Side-chain swaps in a minibinder against a BMC domain protein

Our target is a bacterial BMC circularly permuted domain-containing protein: MVELDEKTRIIQEFVPGKQVTLAHVIASPVTQLYEKLGLIDGEGAIGIFTITPSEAAMIAADVASKAADVSIGFVDRFNGSLVITGDVAAVEASLHDVMSVLCDKMGFASAPITKT

Our starting design is a minibinder of 83 residues: SFNFHEALRKLQEAHERGASIDEMIRIVQEAKGEEDEDVQGLVIFIREEPELSNDQVYAIKLLAVVMMGAGMPPFRKIYAENQ

Predicted starting complex, target first:
Amino acid sequence: MVELDEKTRIIQEFVPGKQVTLAHVIASPVTQLYEKLGLIDGEGAIGIFTITPSEAAMIAADVASKAADVSIGFVDRFNGSLVITGDVAAVEASLHDVMSVLCDKMGFASAPITKT
Amino acid sequence: SFNFHEALRKLQEAHERGASIDEMIRIVQEAKGEEDEDVQGLVIFIREEPELSNDQVYAIKLLAVVMMGAGMPPFRKIYAENQ
């Protein structure tokens, strides 16, 4: 590895800061969405949460499952995503608690929780 | 390579601008590839579901992008069934 390309390597080695990149609630998903996504036992709302560094998704999943009566759709620790399901109030409470723990207590930059 | 964080950021910004369904489709096509079977299946799903609102299409695309990033092929079966 030649150090003469330090400028290029520095750009390539840029690591995103600790941040939430998306927090979103799908309040009334179309029924086919559950069937197509393999969320077989899911009903009601869907919460989507994405984060960097990606390993923090595991912490988010633990917080979410303890915060409210939600089901974990999936967790992707490699790319940093969490999908949860439950009634709208539970999904919203779960994402708010995830945001509080990661952003207020652990110093991640926050993002607004949006809803459709 | 597929950077789903950037794709999600672009979708969110486009939705906030009131972008058309076609623009949101193109964002996903540019991020993952127009010839990708999951992308083609997503387009088929959106176009065959009558009366989807702009907000519903946005929500479907957010979730589809996250699933494709996780290696879950959410719409490949739809593509195959329409060949």

The target's site has a floor of strands, where hydrophobic L22, I26, I48, F74 and V83 lie among polar T21, H24, T50 and S81. A helical stretch carrying Q32, L33, K36 and L37 borders it, and a loop supplies N79. The binder lays helix 4 across this surface, with helix 1 near the target's T21 and N79, and helices 3 and 5 reaching its K36.

Every structure and binding outcome here is computed, and none is measured. Each trial makes one swap in the best design so far, which we call the baseline.

Does L63Y enhance binding to the target? No, it is predicted to reduce binding sharply. In the baseline, L63 on binder helix 4 nestles among the target's L33, L37, I48 and V83. With tyrosine there, the binder cannot be placed reliably on the target. This greasy pocket probably has no room for a larger ring and nothing to offer its hydroxyl. We keep leucine.

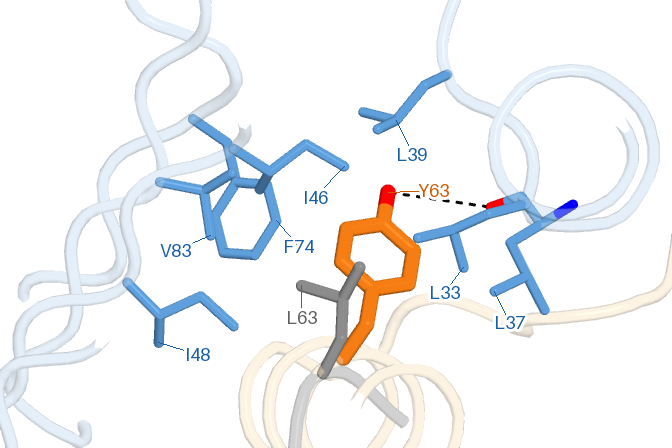
L63Y, with the old side chain in gray, the new one in orange and target residues, including L33, L37, I48 and V83, in blue. In every panel, a dashed line is a polar contact in that particular model; only those that persist from model to model count as bonds in the text.

Does D55L represent an improvement in binding? No, the prediction is a large regression. The binder's D55, on helix 4, rests against the target's T116, and the leucine variant yields no trustworthy arrangement of the complex. That contact hardly explains so large an effect. Aspartate often stabilizes the beginning of a helix, which may be its role here, and it stays.

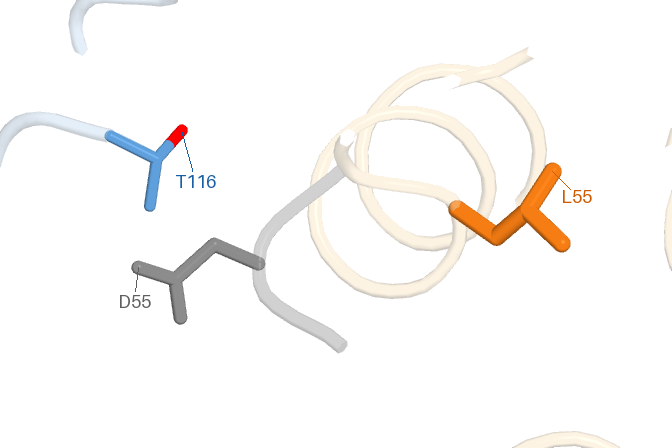
D55L beside target T116, with the variant laid onto the earlier design's pose.

Would you expect I78Q to loosen the binder's hold? No, the modelled hold is about the same. On binder helix 5, I78 leans on the target's K36, whereas glutamine finds no lasting partner. Elsewhere, the binder's Y58 picks up the target's H24. Either the contact with K36 is worth little or the new one compensates. The baseline stands.

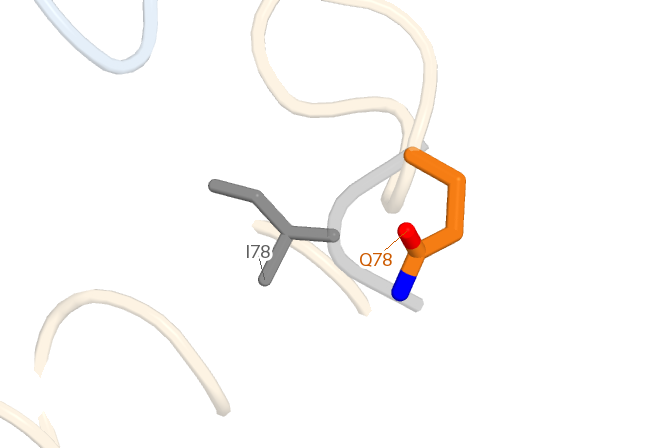
I78Q, with the old binder laid onto the new pose and no target residue near enough to draw.

Would V66T be a gain or a loss for binding? A large predicted gain. Valine at this helix 4 position touches the target's F74, and threonine touches both F74 and I48. The two side chains have nearly the same shape, but threonine trades a methyl for a hydroxyl. That may suit a spot where the target's hydrophobic floor meets polar T50 and S81, although no hydrogen bond to the target appears. V66T enters the baseline.

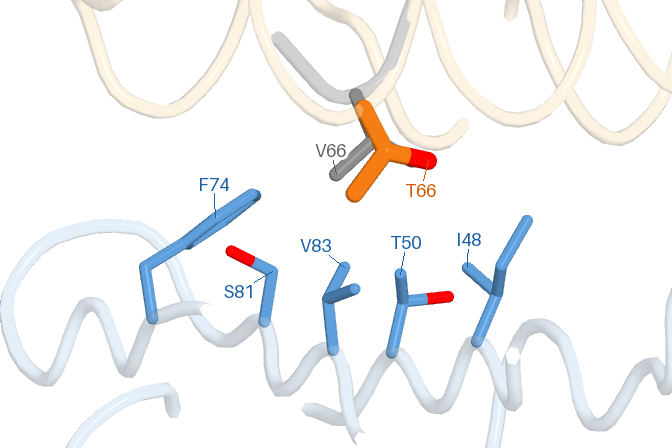
V66T among target residues I48, T50, F74, S81 and V83.

Before Q12L goes on an order sheet, does it hurt binding? No, it is predicted to be essentially neutral. Q12 on binder helix 1 lies against the target's L22, which the new leucine only grazes. A hydrophobic side chain presumably earns little unless it reaches far enough to bury some surface. Glutamine stays.

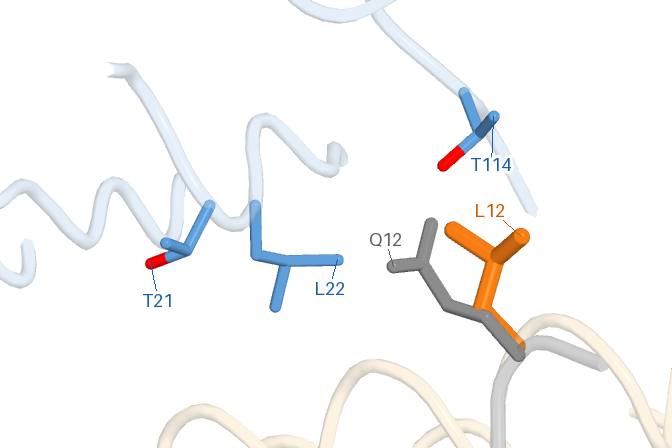
Q12L with target residues T21, L22 and T114.

Is there any binding benefit from T66H? None, it is a serious predicted liability. Histidine keeps the contact with the target's I48 and forms a hydrogen bond to T50, but gives up F74. The binder's Q12, M67 and A70 gain interactions, while its H5 loses a hydrogen bond to the target's T21 and contact with T50 and I51. The bulkier ring seems to disturb the seating of helix 1, at a cost the new bonds do not repay. We keep threonine.

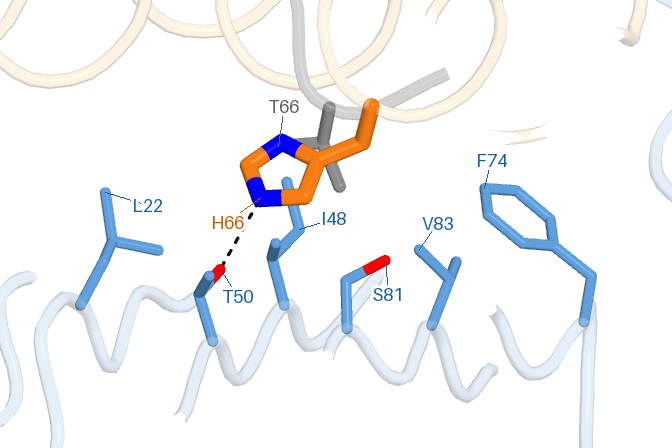
T66H with target residues including I48, T50 and F74.

Does L62T enhance binding? No, it reduces predicted binding. From helix 4, the binder's L62 covers the target's L22 and H24, while the shorter threonine just brushes L22 and I48. The binder's Y58 comes into contact with H24, apparently without making up the difference. This position seems to need leucine's hydrophobic reach, and the baseline retains it.

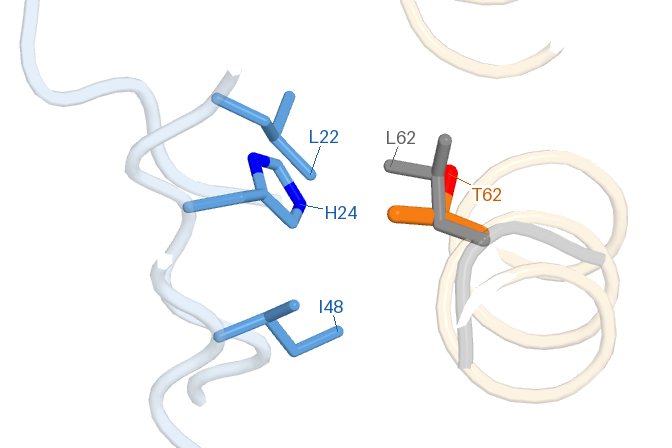
L62T facing target residues L22, H24 and I48.

Does V39L represent an improvement? No, it is a large regression in computed binding. Neither valine nor leucine at this position on binder helix 3 stays in touch with the target, so the contacts do not explain the result. One possibility is that leucine crowds the binder's own core and displaces the helices that do the binding. The swap is dropped.

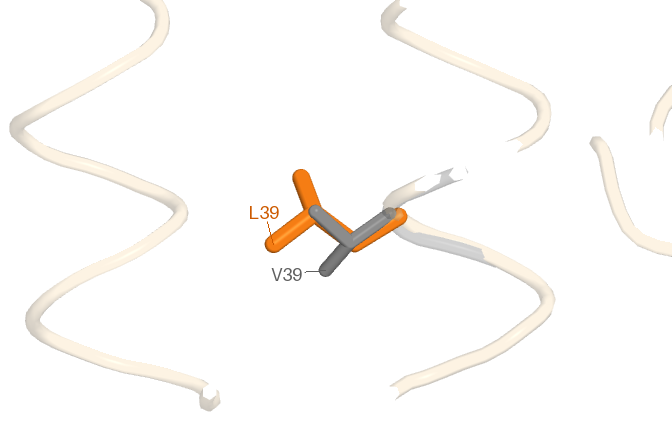
V39L, with no target residue close enough to be shown.

Would you expect A70K to loosen the hold? Yes, the predicted hold loosens. A70, near the end of binder helix 4, sits against the target's F74 and D76, and lysine has the same neighbors. You might hope for a salt bridge with D76, but none appears. Confining a long, charged side chain where a methyl fits may cost more than it returns. Alanine remains.

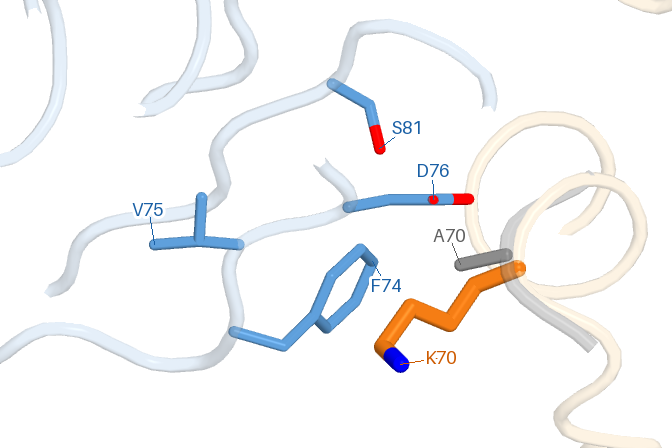
A70K beside target residues F74, V75, D76 and S81.

Would F75S be a gain or a loss? A large loss in predicted binding. From a binder loop, F75 reaches the target's L37. Serine makes no persistent contact, and the binder shifts on the target. The ring therefore looks like a hydrophobic brace that helps set the binder's position, and we leave it in place.

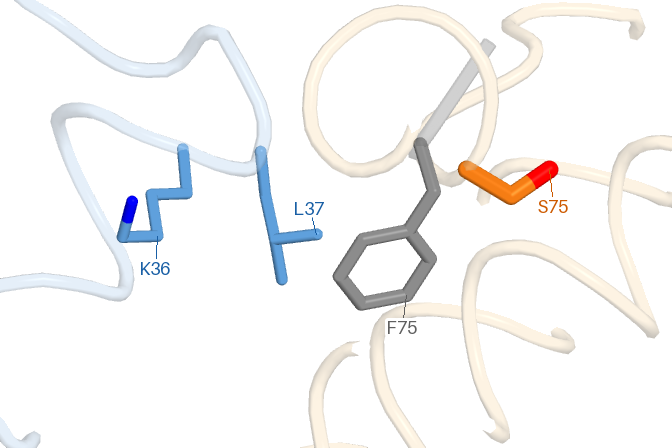
F75S near target residues K36 and L37.

Suppose we are about to order F4Q: does it hurt binding? No, the computed effect is essentially neutral. F4 on binder helix 1 lies over the target's T50, N79 and S81. Glutamine exchanges that packing for a hydrogen bond to the backbone of N79, and the binder's M67 gains contact with the target's L39. On this polar patch the trade seems roughly even, so the baseline does not change.

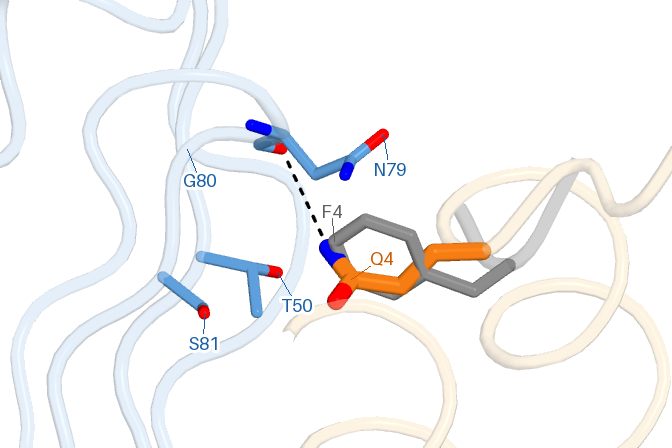
F4Q with target residues T50, N79, G80 and S81.

Any binding benefit from L8Y? None, it is predicted to be a major liability. Tyrosine on binder helix 1 meets the same target residues as leucine, L22 and T50, but the binder's nearby H5 loses touch with the target's I51. That small change explains the outcome only in part. The larger ring may wedge the helix away from its best fit. Leucine stays.

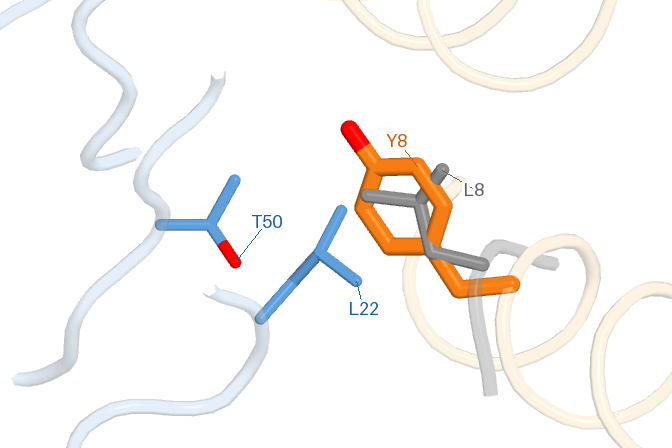
L8Y against target residues L22 and T50.

Does I78Y enhance binding? No, predicted binding is practically unaltered. Tyrosine rests on the target's K36 just as isoleucine does. With branched, polar and aromatic side chains all faring alike, this position on binder helix 5 appears to be a tolerant edge of the interface. We continue with isoleucine.

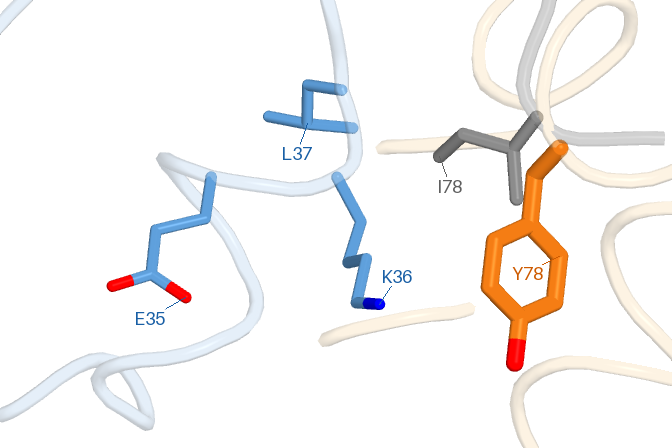
I78Y alongside target residues E35, K36 and L37.

Does A59S represent an improvement? No, modelled binding is neither better nor worse. Serine on binder helix 4 preserves alanine's contact with the target's I26 and adds hydrogen bonds to H24 and T116. The binder's Q12 also bonds to the backbone of the target's T21. A polar group must shed water to make such bonds, which may be why they bring no net advantage. The baseline keeps alanine.

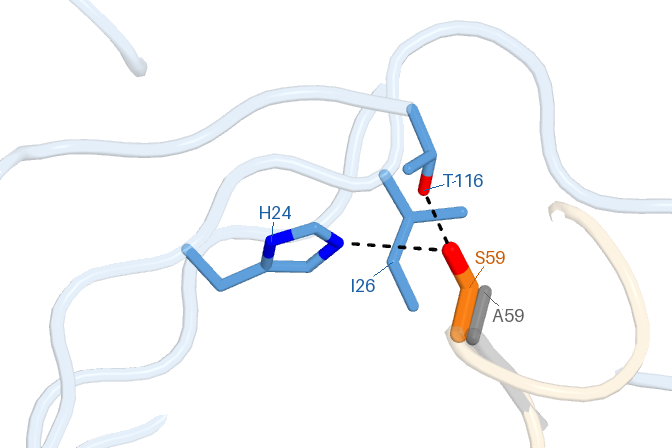
A59S among target residues H24, I26 and T116.

Would you expect F4M to loosen the hold? No, it is predicted to tighten it. Methionine touches the same target residues as phenylalanine, T50, N79 and S81, so the contacts alone do not say why. Its flexible chain may follow this surface better than a rigid ring, while preserving the packing that glutamine gives up. F4M joins V66T in the baseline.

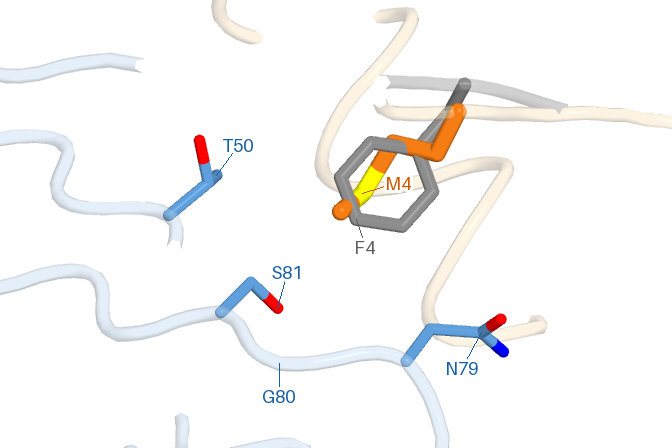
F4M with target residues T50, N79, G80 and S81.

Would K61L be a gain or a loss for binding? A predicted gain. Neither side chain at this position on binder helix 4 engages the target consistently, though the binder's F45 now reaches the target's L33. The effect is probably indirect: leucine may improve packing within the binder and so adjust how helix 3 meets the target. K61L is carried forward.

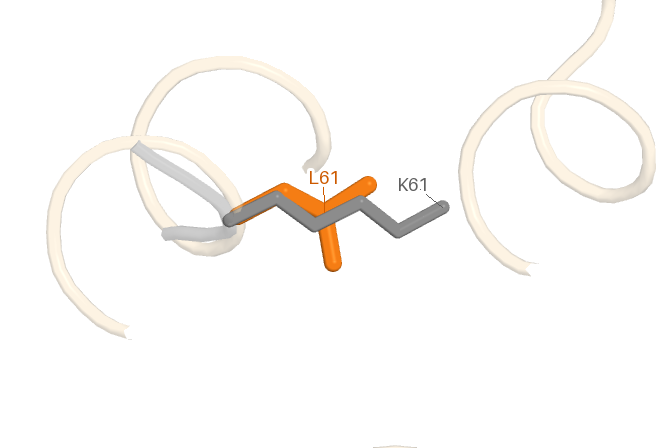
K61L, with no target residue within drawing range.

The best design in the series is V66T/F4M/K61L, which ranks far above the start in predicted binding and has a confidently modelled interface: SFNMHEALRKLQEAHERGASIDEMIRIVQEAKGEEDEDVQGLVIFIREEPELSNDQVYAILLLAVTMMGAGMPPFRKIYAENQ

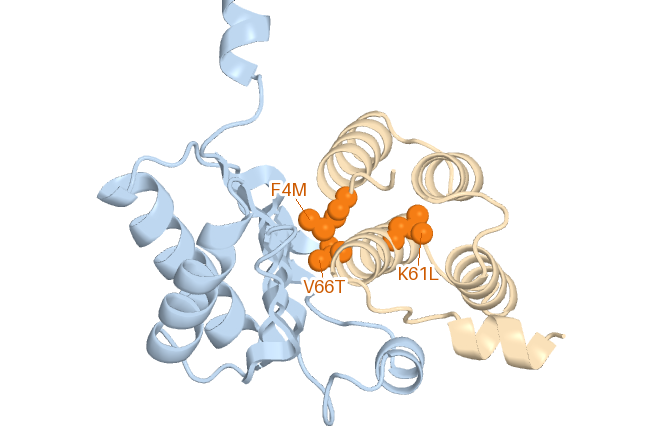
The whole final complex, with the target in pale blue, the binder in pale orange and the side chains changed by V66T/F4M/K61L as orange spheres.

So what does this target want from a binder? The predictions favor a closely fitted helix 4, with leucine at 63 in the pocket around the target's L33, L37, I48 and V83, and leucine at 62 over its L22 and H24. They prefer compact side chains beside the target's F74, namely threonine at binder position 66 and alanine at 70. On helix 1 they favor methionine at 4 and leucine at 8, with H5 hydrogen bonded to the target's T21 and N79. The binder's F75 against the target's L37 also seems important, as does its D55 beside T116. Away from direct contact, valine at binder position 39 and leucine at 61 are preferred, while positions 12, 59 and 78 accept the swaps tried without benefit.

The predictions argue against bulky rings at binder positions 8, 63 and 66, short polar replacements at 62 and 75, lysine at 70, and leucine at 39 or 55. Extra hydrogen bonds alone bring no expected gain in this series, so look first at whether a side chain fits the space available.